Designing a minibinder against a DUF3081 domain-containing protein from Oleiphilus

Target, a DUF3081 domain-containing protein: MIMVDLSKYMMDDLKQKIEVRKALKAFELIRQFGEQEGDEYRLYGVSASSDFDGYNLLLKDARVKLHIFFHNKFECDFDSKSALDAFIGKLDALIEHYEAV

Starting binder: MSKKDEKVKKILEEILLFALNLAKSMGRPRRVHISMGDGENGFEAIVDPKTGKYVIENPKAFRRFLRKLRENPDDYRIRIIVEPLEQ

Predicted complex (target, then binder):
């Protein structure tokens, strides 16, 4: 058994990180304001889609995929920290733009 | 600690912190699976989102993951899965 302790990061950096609520807000905005292309909606370089029942959501760009599944299950694929930061930055920019209007 | 070991440690901490932030949707411990590519060379852990502490269930799998990351710390692909402990 191995323990890894990230408690030192809990207090200082929580404001500007990915959170499920932020991802869900971005998904909603892309669906509402994005351009439809088949089963996907696209806005700010981010694609949003869902399965038939609307229970499983996907947000993605060229390098990152974030799935939000039924029952609070999450899956994320990425190929670098910079890809992940850029993806989160697009979500933040999208939210800021449509909240300011 | 070598420069490469420091880089691998930093990458691991960034991955675990991202998974921790996903886990914070509820205040209960979560199962986390972290792997390379489509689920290969991965390990599982339990994270408590209230404390930020991870318990890694299989040390052999964890050490193998770190070895693979160390082999190519500039070109890697990561899959993170966060799920409830109960289904």
């Amino acid at each position: 058994m191995i323990m890894v302790d990230l408690s030192k990061y809990m207090m200082d950096d929580l404001k500007q990180k990915i959170e499920v609520r932020k991802a869900l807000k971005a998904f909603e905005l892309i669906r509402q304001f994005g351009e439809q292309e088949g089963d996907e909606y696209r806005l700010y370089g981010v694609s949003a889609s869902s399965d038939f029942d609307g229970y499983n959501l996907l947000l993605k760009d060229a390098r990152v995929k974030l799935h939000i599944f039924f029952h609070n299950k999450f899956e994320c694929d990425f190929d670098s920290k910079s890809a992940l930061d850029a993806f989160i930055g697009k979500l933040d920019a999208l939210i800021e733009h449509y909240e300011a209007v | 600690m070598s420069k490469k070991d420091e880089k691998v440690k930093k990458i691991l901490e960034e991955i675990l912190l991202f998974a921790l932030n996903l886990a914070k949707s509820m205040g209960r411990p979560r199962r986390v699976h972290i792997s390379m590519g489509d689920g290969e060379n991965g390990f599982e852990a339990i994270v408590d989102p209230k404390t930020g502490k991870y318990v890694i269930e299989n040390p052999k799998a964890f050490r193998r993951f770190l070895r693979k990351l160390r082999e190519n710390p500039d070109d890697y692909r990561i899959r993170i899965i966060v799920e409830p402990l109960e289904q």

All structures here are computed rather than measured, as is every judgment of whether a substitution strengthens, weakens or maintains binding.

Q: The first trial makes G52→A in strand 3 of the starting binder. What does the added methyl group do?

A: It is predicted to destabilize the complex greatly. G52 forms a backbone hydrogen bond with target L6, whereas the alanine variant cannot be placed reliably on the target. The site may lack room for a side chain, or need a backbone shape that glycine adopts more easily. The starting sequence remains the working design.

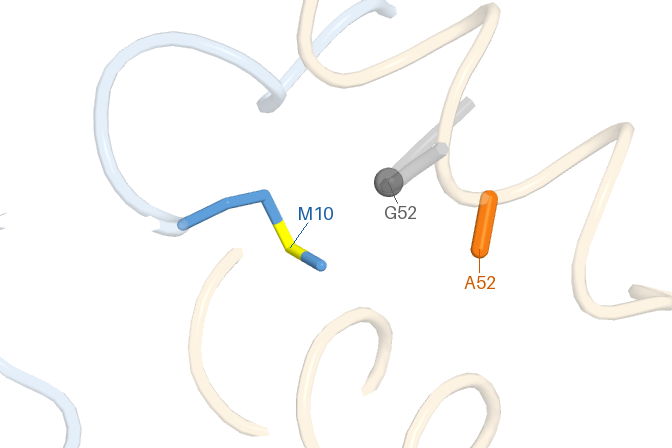
G52→A is overlaid on the earlier pose near target M10, with the old residue in gray, the new one in orange and the target's residues in blue. Throughout, dashed lines are the polar contacts of just the one model drawn; the discussion ignores those that don't recur across predictions.

Q: How does R77→V, in the loop before the binder's strand 4, fare?

A: Predicted binding is much weaker. Arginine and valine both only graze target F78 and D79, and binder K53 even gains a contact with target M3. The contacts do not explain so large a loss.

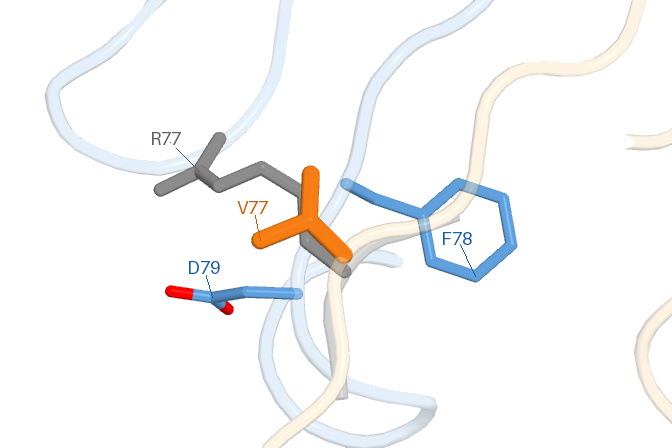
R77→V is shown beside target F78 and D79.

Q: What follows from E83→W in strand 4?

A: The variant underperforms in silico. Tryptophan rests against target K73, as glutamate does, but offers no negative charge to complement the lysine, which may be the cost. Elsewhere, binder I56 and R77 gain contacts with target V4 and D79, while binder L16 loses target L6.

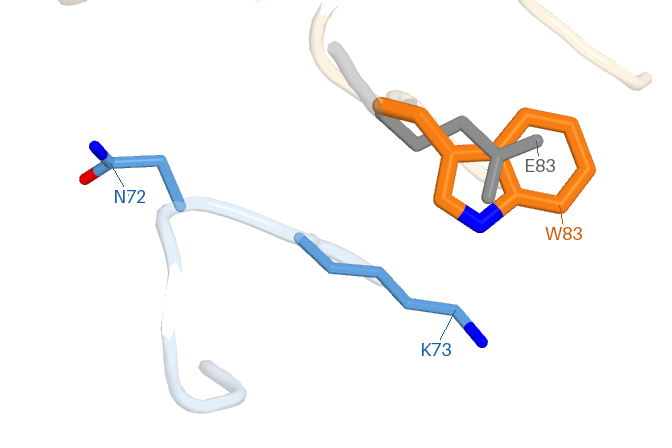
E83→W is shown with target N72 and K73.

Q: How does Y54→L, in strand 3, compare with the working design?

A: It is less likely to bind, by the model. Y54 makes a backbone hydrogen bond with target V4 and lies against both V4 and L6. Leucine keeps the bond and the L6 contact but no longer covers V4, suggesting that the larger ring fits this nonpolar patch better. Helix 1 contacts also rearrange, and binder E13 loses its hydrogen bond to target Y9.

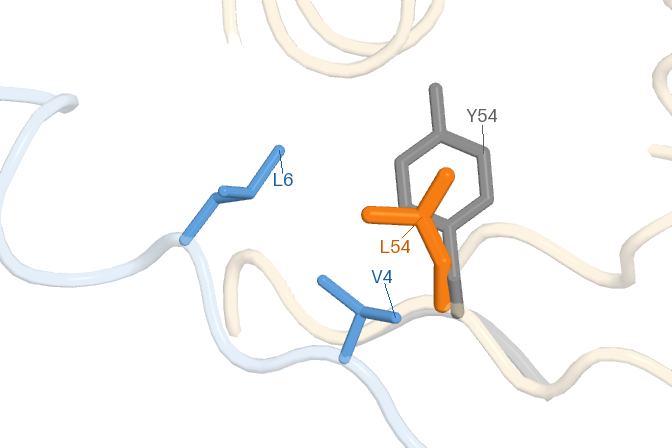
Y54→L is shown against target V4 and L6.

Q: What is the effect of L16→W + T51→Q + R79→H, in helix 1, a loop and strand 4?

A: Together they are predicted to weaken binding sharply. Position 16 trades target V4 for Y9, Q51 loses threonine's faint contacts, and H79 gives up the salt bridges to target E75 and D77. The binder shifts, breaking the backbone hydrogen bonds from G52 and Y54 to target L6 and V4. Lost charge pairing and strand pairing are both plausible causes, but no single substitution can be blamed.

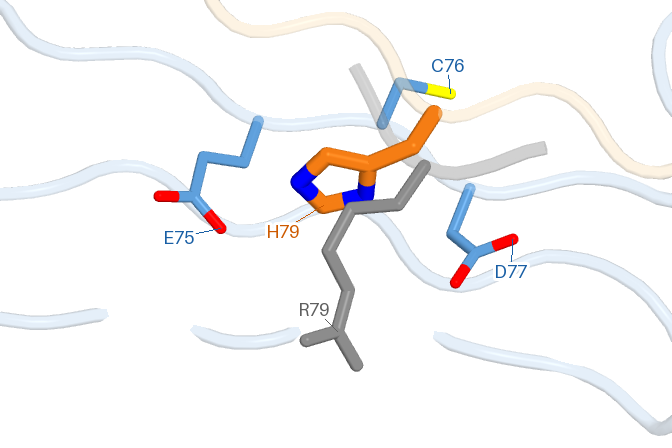
R79→H is shown with target E75, C76 and D77.

Q: What happens with L17→H + Y54→L + R77→T, in helix 1, strand 3 and a loop?

A: The model finds binding far less likely. In the working design, L17 touches target Y9 and Y54 covers target V4 and L6, but the variant has no dependable bound structure to compare. Y54→L is unfavorable alone, and the other substitutions may compound it.

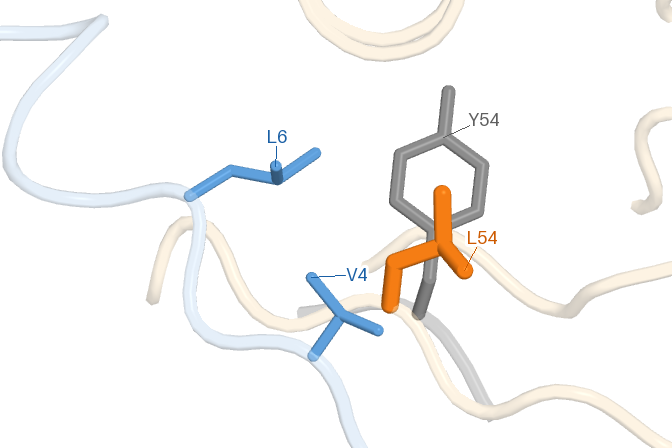
Y54→L appears beside target V4 and L6.

Q: How does L22→M + Y54→V + V55→T, spanning helix 1 and strand 3, perform?

A: Predicted binding is weaker. M22 keeps target I18 and adds E19 and F74, while T55 retains target M1. V54 preserves the backbone hydrogen bond but loses the side-chain contacts with target V4 and L6. That echoes the leucine result at 54, although this trial does not isolate the cause.

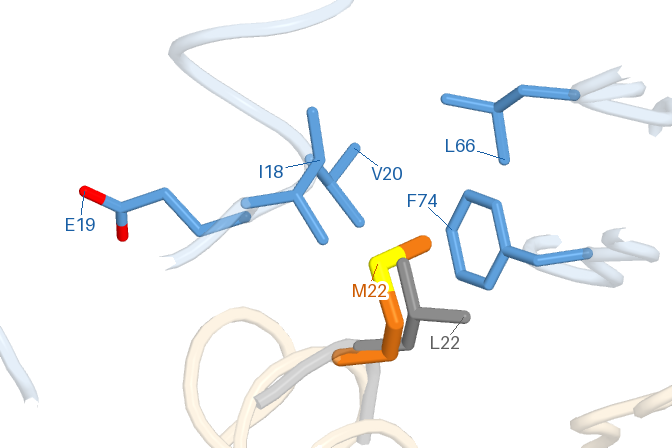
L22→M is shown among target I18, E19, V20, L66 and F74.

Q: What does K50→P do in the loop before strand 3?

A: Predicted binding is about the same, and the substitution is not kept. Either residue only brushes target M10, which may explain the tolerance. Binder L16 and Y54 lose contacts with target L6 and V4, respectively, at no evident cost.

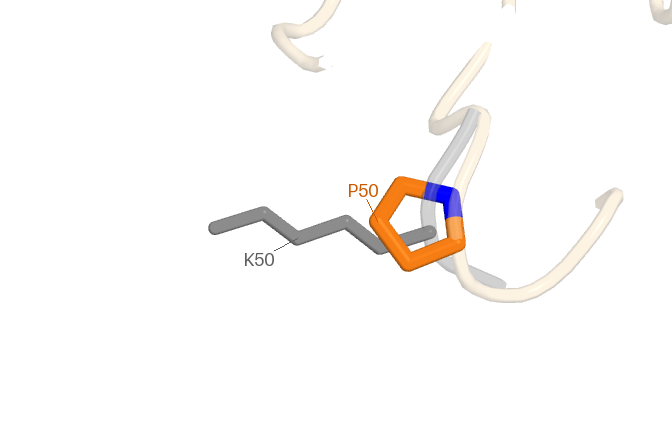
K50→P is shown with no target residue near enough to draw.

Q: What comes of Y54→E + R79→Q + I80→V, across strands 3 and 4?

A: The set is predicted to destabilize the complex severely, and no reliable pose emerges. Glutamate puts a charge where tyrosine covers target V4 and L6, glutamine cannot form arginine's salt bridges to target E75 and D77, and valine shortens the side chain that meets target F78. Any of these could contribute.

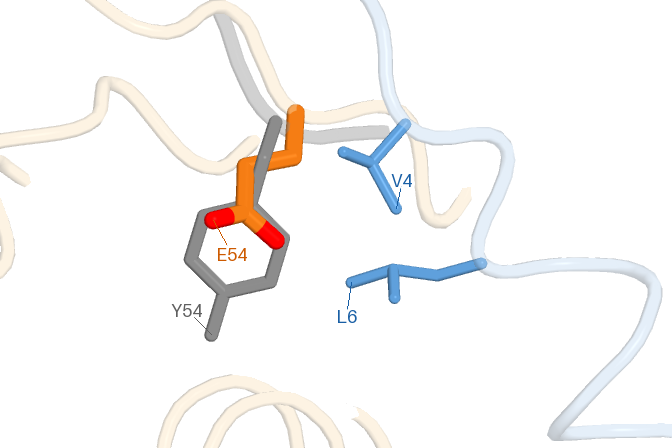
Y54→E is shown with target V4 and L6.

Q: How does the design respond to V82→L in strand 4?

A: It underperforms the working design in silico. Both residues form a backbone hydrogen bond with target F74, but only valine also nestles against that residue. Leucine's longer, differently branched side chain may fit less well, and new contacts from binder S25 to target E19 and V20 apparently do not compensate.

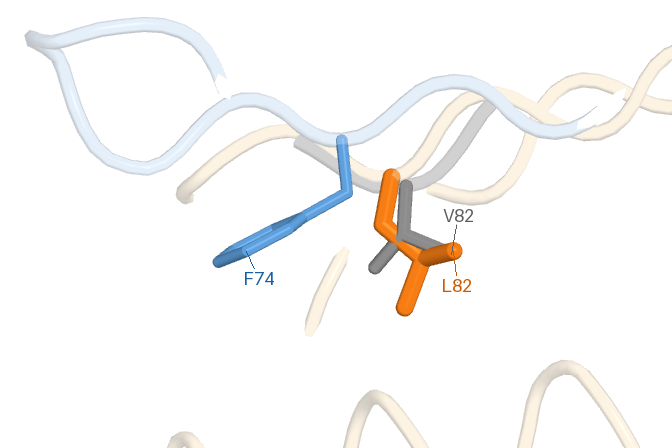
V82→L is shown next to target F74.

Q: What is the result of R77→P, in the loop before strand 4?

A: It is predicted to strengthen binding, and the variant becomes the working design. Proline, like arginine, only skims target F78 and D79. Elsewhere the changes are mixed: binder L17 and I56 gain target L6 and V4, while binder L16 and L22 lose target L6 and I18. Since valine fares badly here, simply removing arginine is an unlikely explanation. Proline may instead restrain the loop in a shape suited to strand pairing.

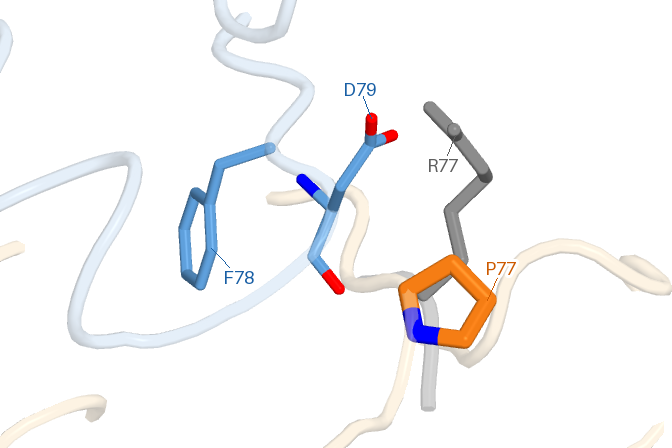
R77→P is shown beside target F78 and D79.

Q: With P77 in place, what does I56→P do in strand 3?

A: It is predicted to weaken binding. I56 forms a backbone hydrogen bond with target I2 and touches both I2 and V4. Proline keeps only the side-chain contact with I2, and binder P59 loses its own contact with that residue. Proline has no backbone NH to donate, which probably disrupts the pairing of the strands.

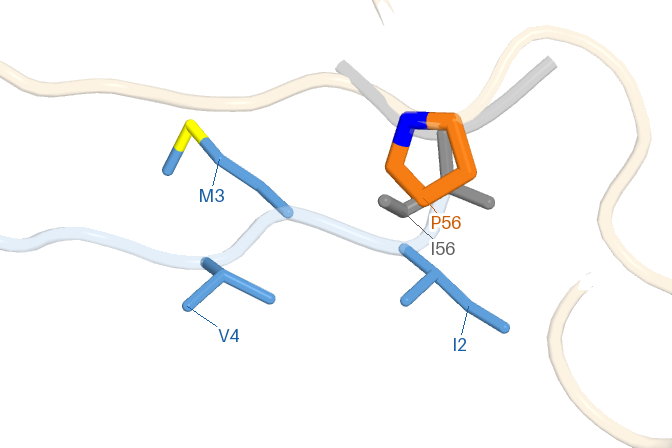
I56→P is shown with target I2, M3 and V4.

Q: How does V55→T, in strand 3, fare by itself?

A: It performs about equally in silico and is not carried forward. Threonine resembles valine in shape and maintains the contact with target M1, so this position seems to tolerate a small polar group.

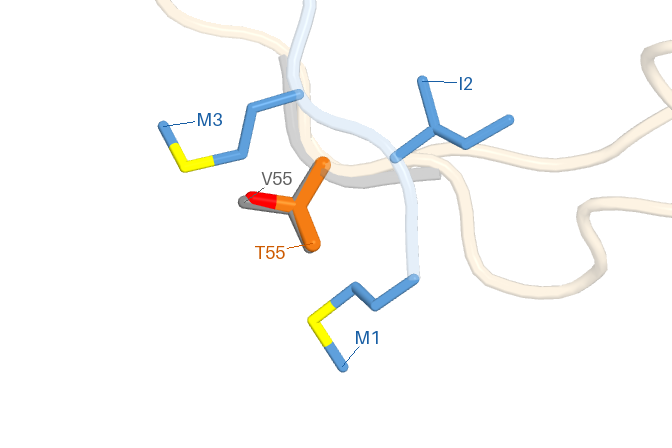
V55→T is shown with target M1, I2 and M3.

Q: What happens with L17→F + F18→Y + V55→M, in helix 1 and strand 3?

A: The combination is predicted to stabilize the complex, and all three join P77 in the working design. F17 keeps target Y9 and exchanges L6 and L14 for K15 and K17. Y18 retains target I18 and L84, gives up C76 and I88, and gains a hydrogen bond to D85, a natural partner for its hydroxyl. M55 reaches target M3 as well as M1. Binder L16 and L22 also recover target L6 and I18. The new polar bond and longer side chains may all help, but their shares cannot be separated.

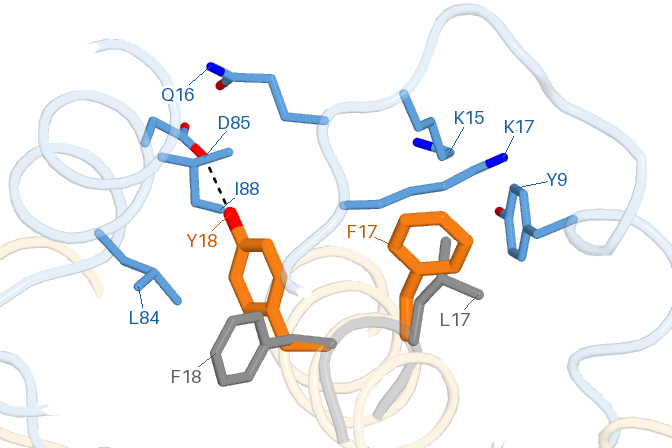
L17→F and F18→Y are shown with target Y9, K15, Q16, K17, L84, D85 and I88.

Q: What does L22→M, in helix 1, do to this working design?

A: Predicted binding is essentially unchanged, so leucine stays. Methionine keeps the contact with target I18, adds a backbone hydrogen bond to it, and reaches target F74, E75 and C76. Meanwhile binder V82 loses its side-chain contact with F74, so the gain may be offset by a neighbor's loss.

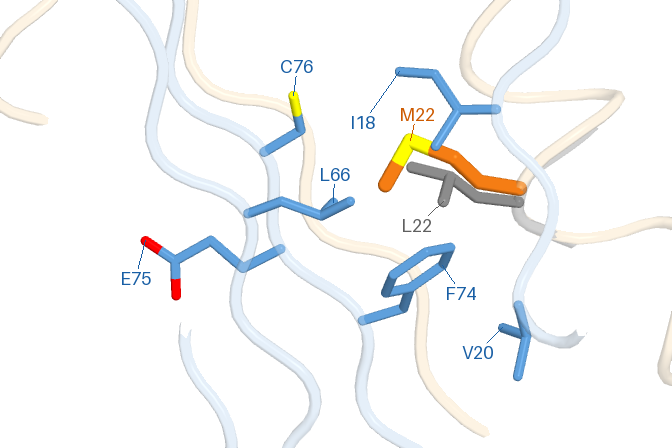
L22→M is shown among target I18, V20, L66, F74, E75 and C76.

Q: How does P49→R + M55→F + I80→K, in a loop and strands 3 and 4, compare?

A: It is far less likely to bind, by the model, which finds no convincing placement. In the working design, P49 scarcely meets target M10, M55 lies against target M1 and M3, and I80 pairs with the backbone of target C76 while touching F78. A charged lysine beside that aromatic ring is a reasonable suspect, though it is not tested alone.

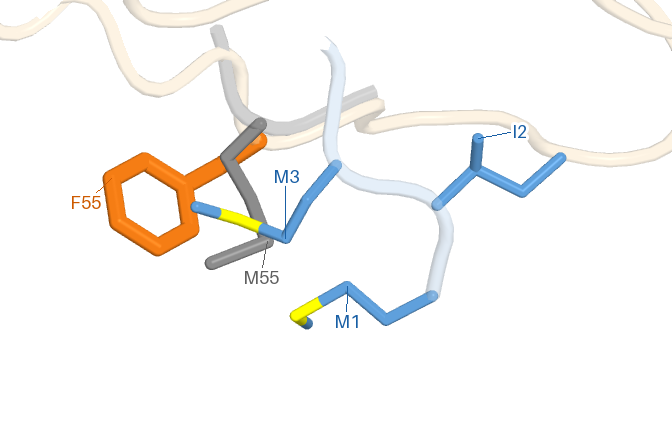
M55→F is overlaid on the earlier pose beside target M1, I2 and M3.

Q: What follows from N21→T + P49→G + V82→A, in helix 1, a loop and strand 4?

A: Predicted binding is much weaker, and the bound arrangement is uncertain. N21 ordinarily contacts target K17, and V82 contacts target F74. Smaller side chains may leave these sites poorly covered, and glycine may loosen the loop, but the effects cannot be told apart.

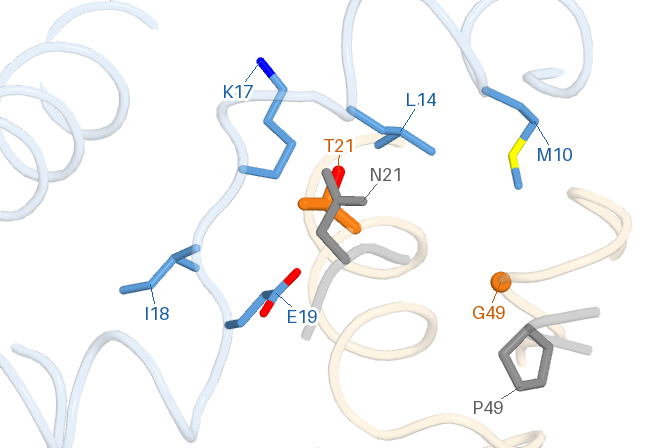
N21→T and P49→G are shown with target M10, L14, K17, I18 and E19.

Q: What does G52→A do in strand 3 now that the working design carries F17, Y18, M55 and P77?

A: It is again predicted to destabilize the complex greatly. G52 still forms its backbone hydrogen bond with target L6, and the alanine variant again has no trustworthy pose. The same result in both backgrounds suggests a local need for glycine.

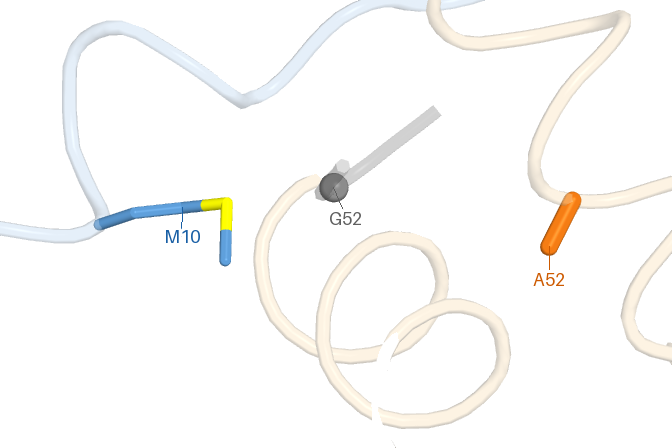
G52→A is overlaid on the working design's pose near target M10.

The best design overall carries L17→F + F18→Y + V55→M + R77→P. It outperforms the starting binder in silico, and its interface is predicted with confidence.

Final binder: MSKKDEKVKKILEEILFYALNLAKSMGRPRRVHISMGDGENGFEAIVDPKTGKYMIENPKAFRRFLRKLRENPDDYPIRIIVEPLEQ

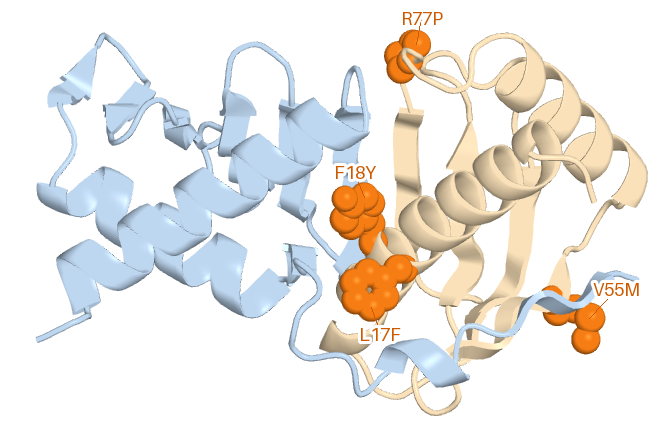
The whole final complex is shown with the target in pale blue, the binder in pale orange and the side chains that differ from the start as orange spheres.

Against this target, the predictions favor a binder that pairs backbones along two stretches. In the first, binder G52, Y54 and I56 bond to target L6, V4 and I2. Glycine is preferred at 52, tyrosine's large ring at 54, and a nonpolar residue with a free backbone NH at 56, while 55 accepts valine, threonine or methionine. In the second, binder I78, I80 and V82 bond to target F78, C76 and F74. Branched nonpolar side chains suit these positions, with a positive R79 facing target E75 and D77 and a negative E83 near target K73. Proline is favored at 77, just ahead of this strand.

Helix 1 supplies further side-chain contacts, with nonpolar L16 and L22 on target V4, L6 and I18. Aromatic F17 near target Y9 and hydrogen-bonding Y18 near target D85 are favored as a set with M55. The predictions argue against alanine at binder position 52, smaller or charged residues at 54, proline at 56, valine at 77, leucine at 82 and tryptophan at 83. Less directly, from combined substitutions, they also discourage removing the charge at 79 or introducing one at 80.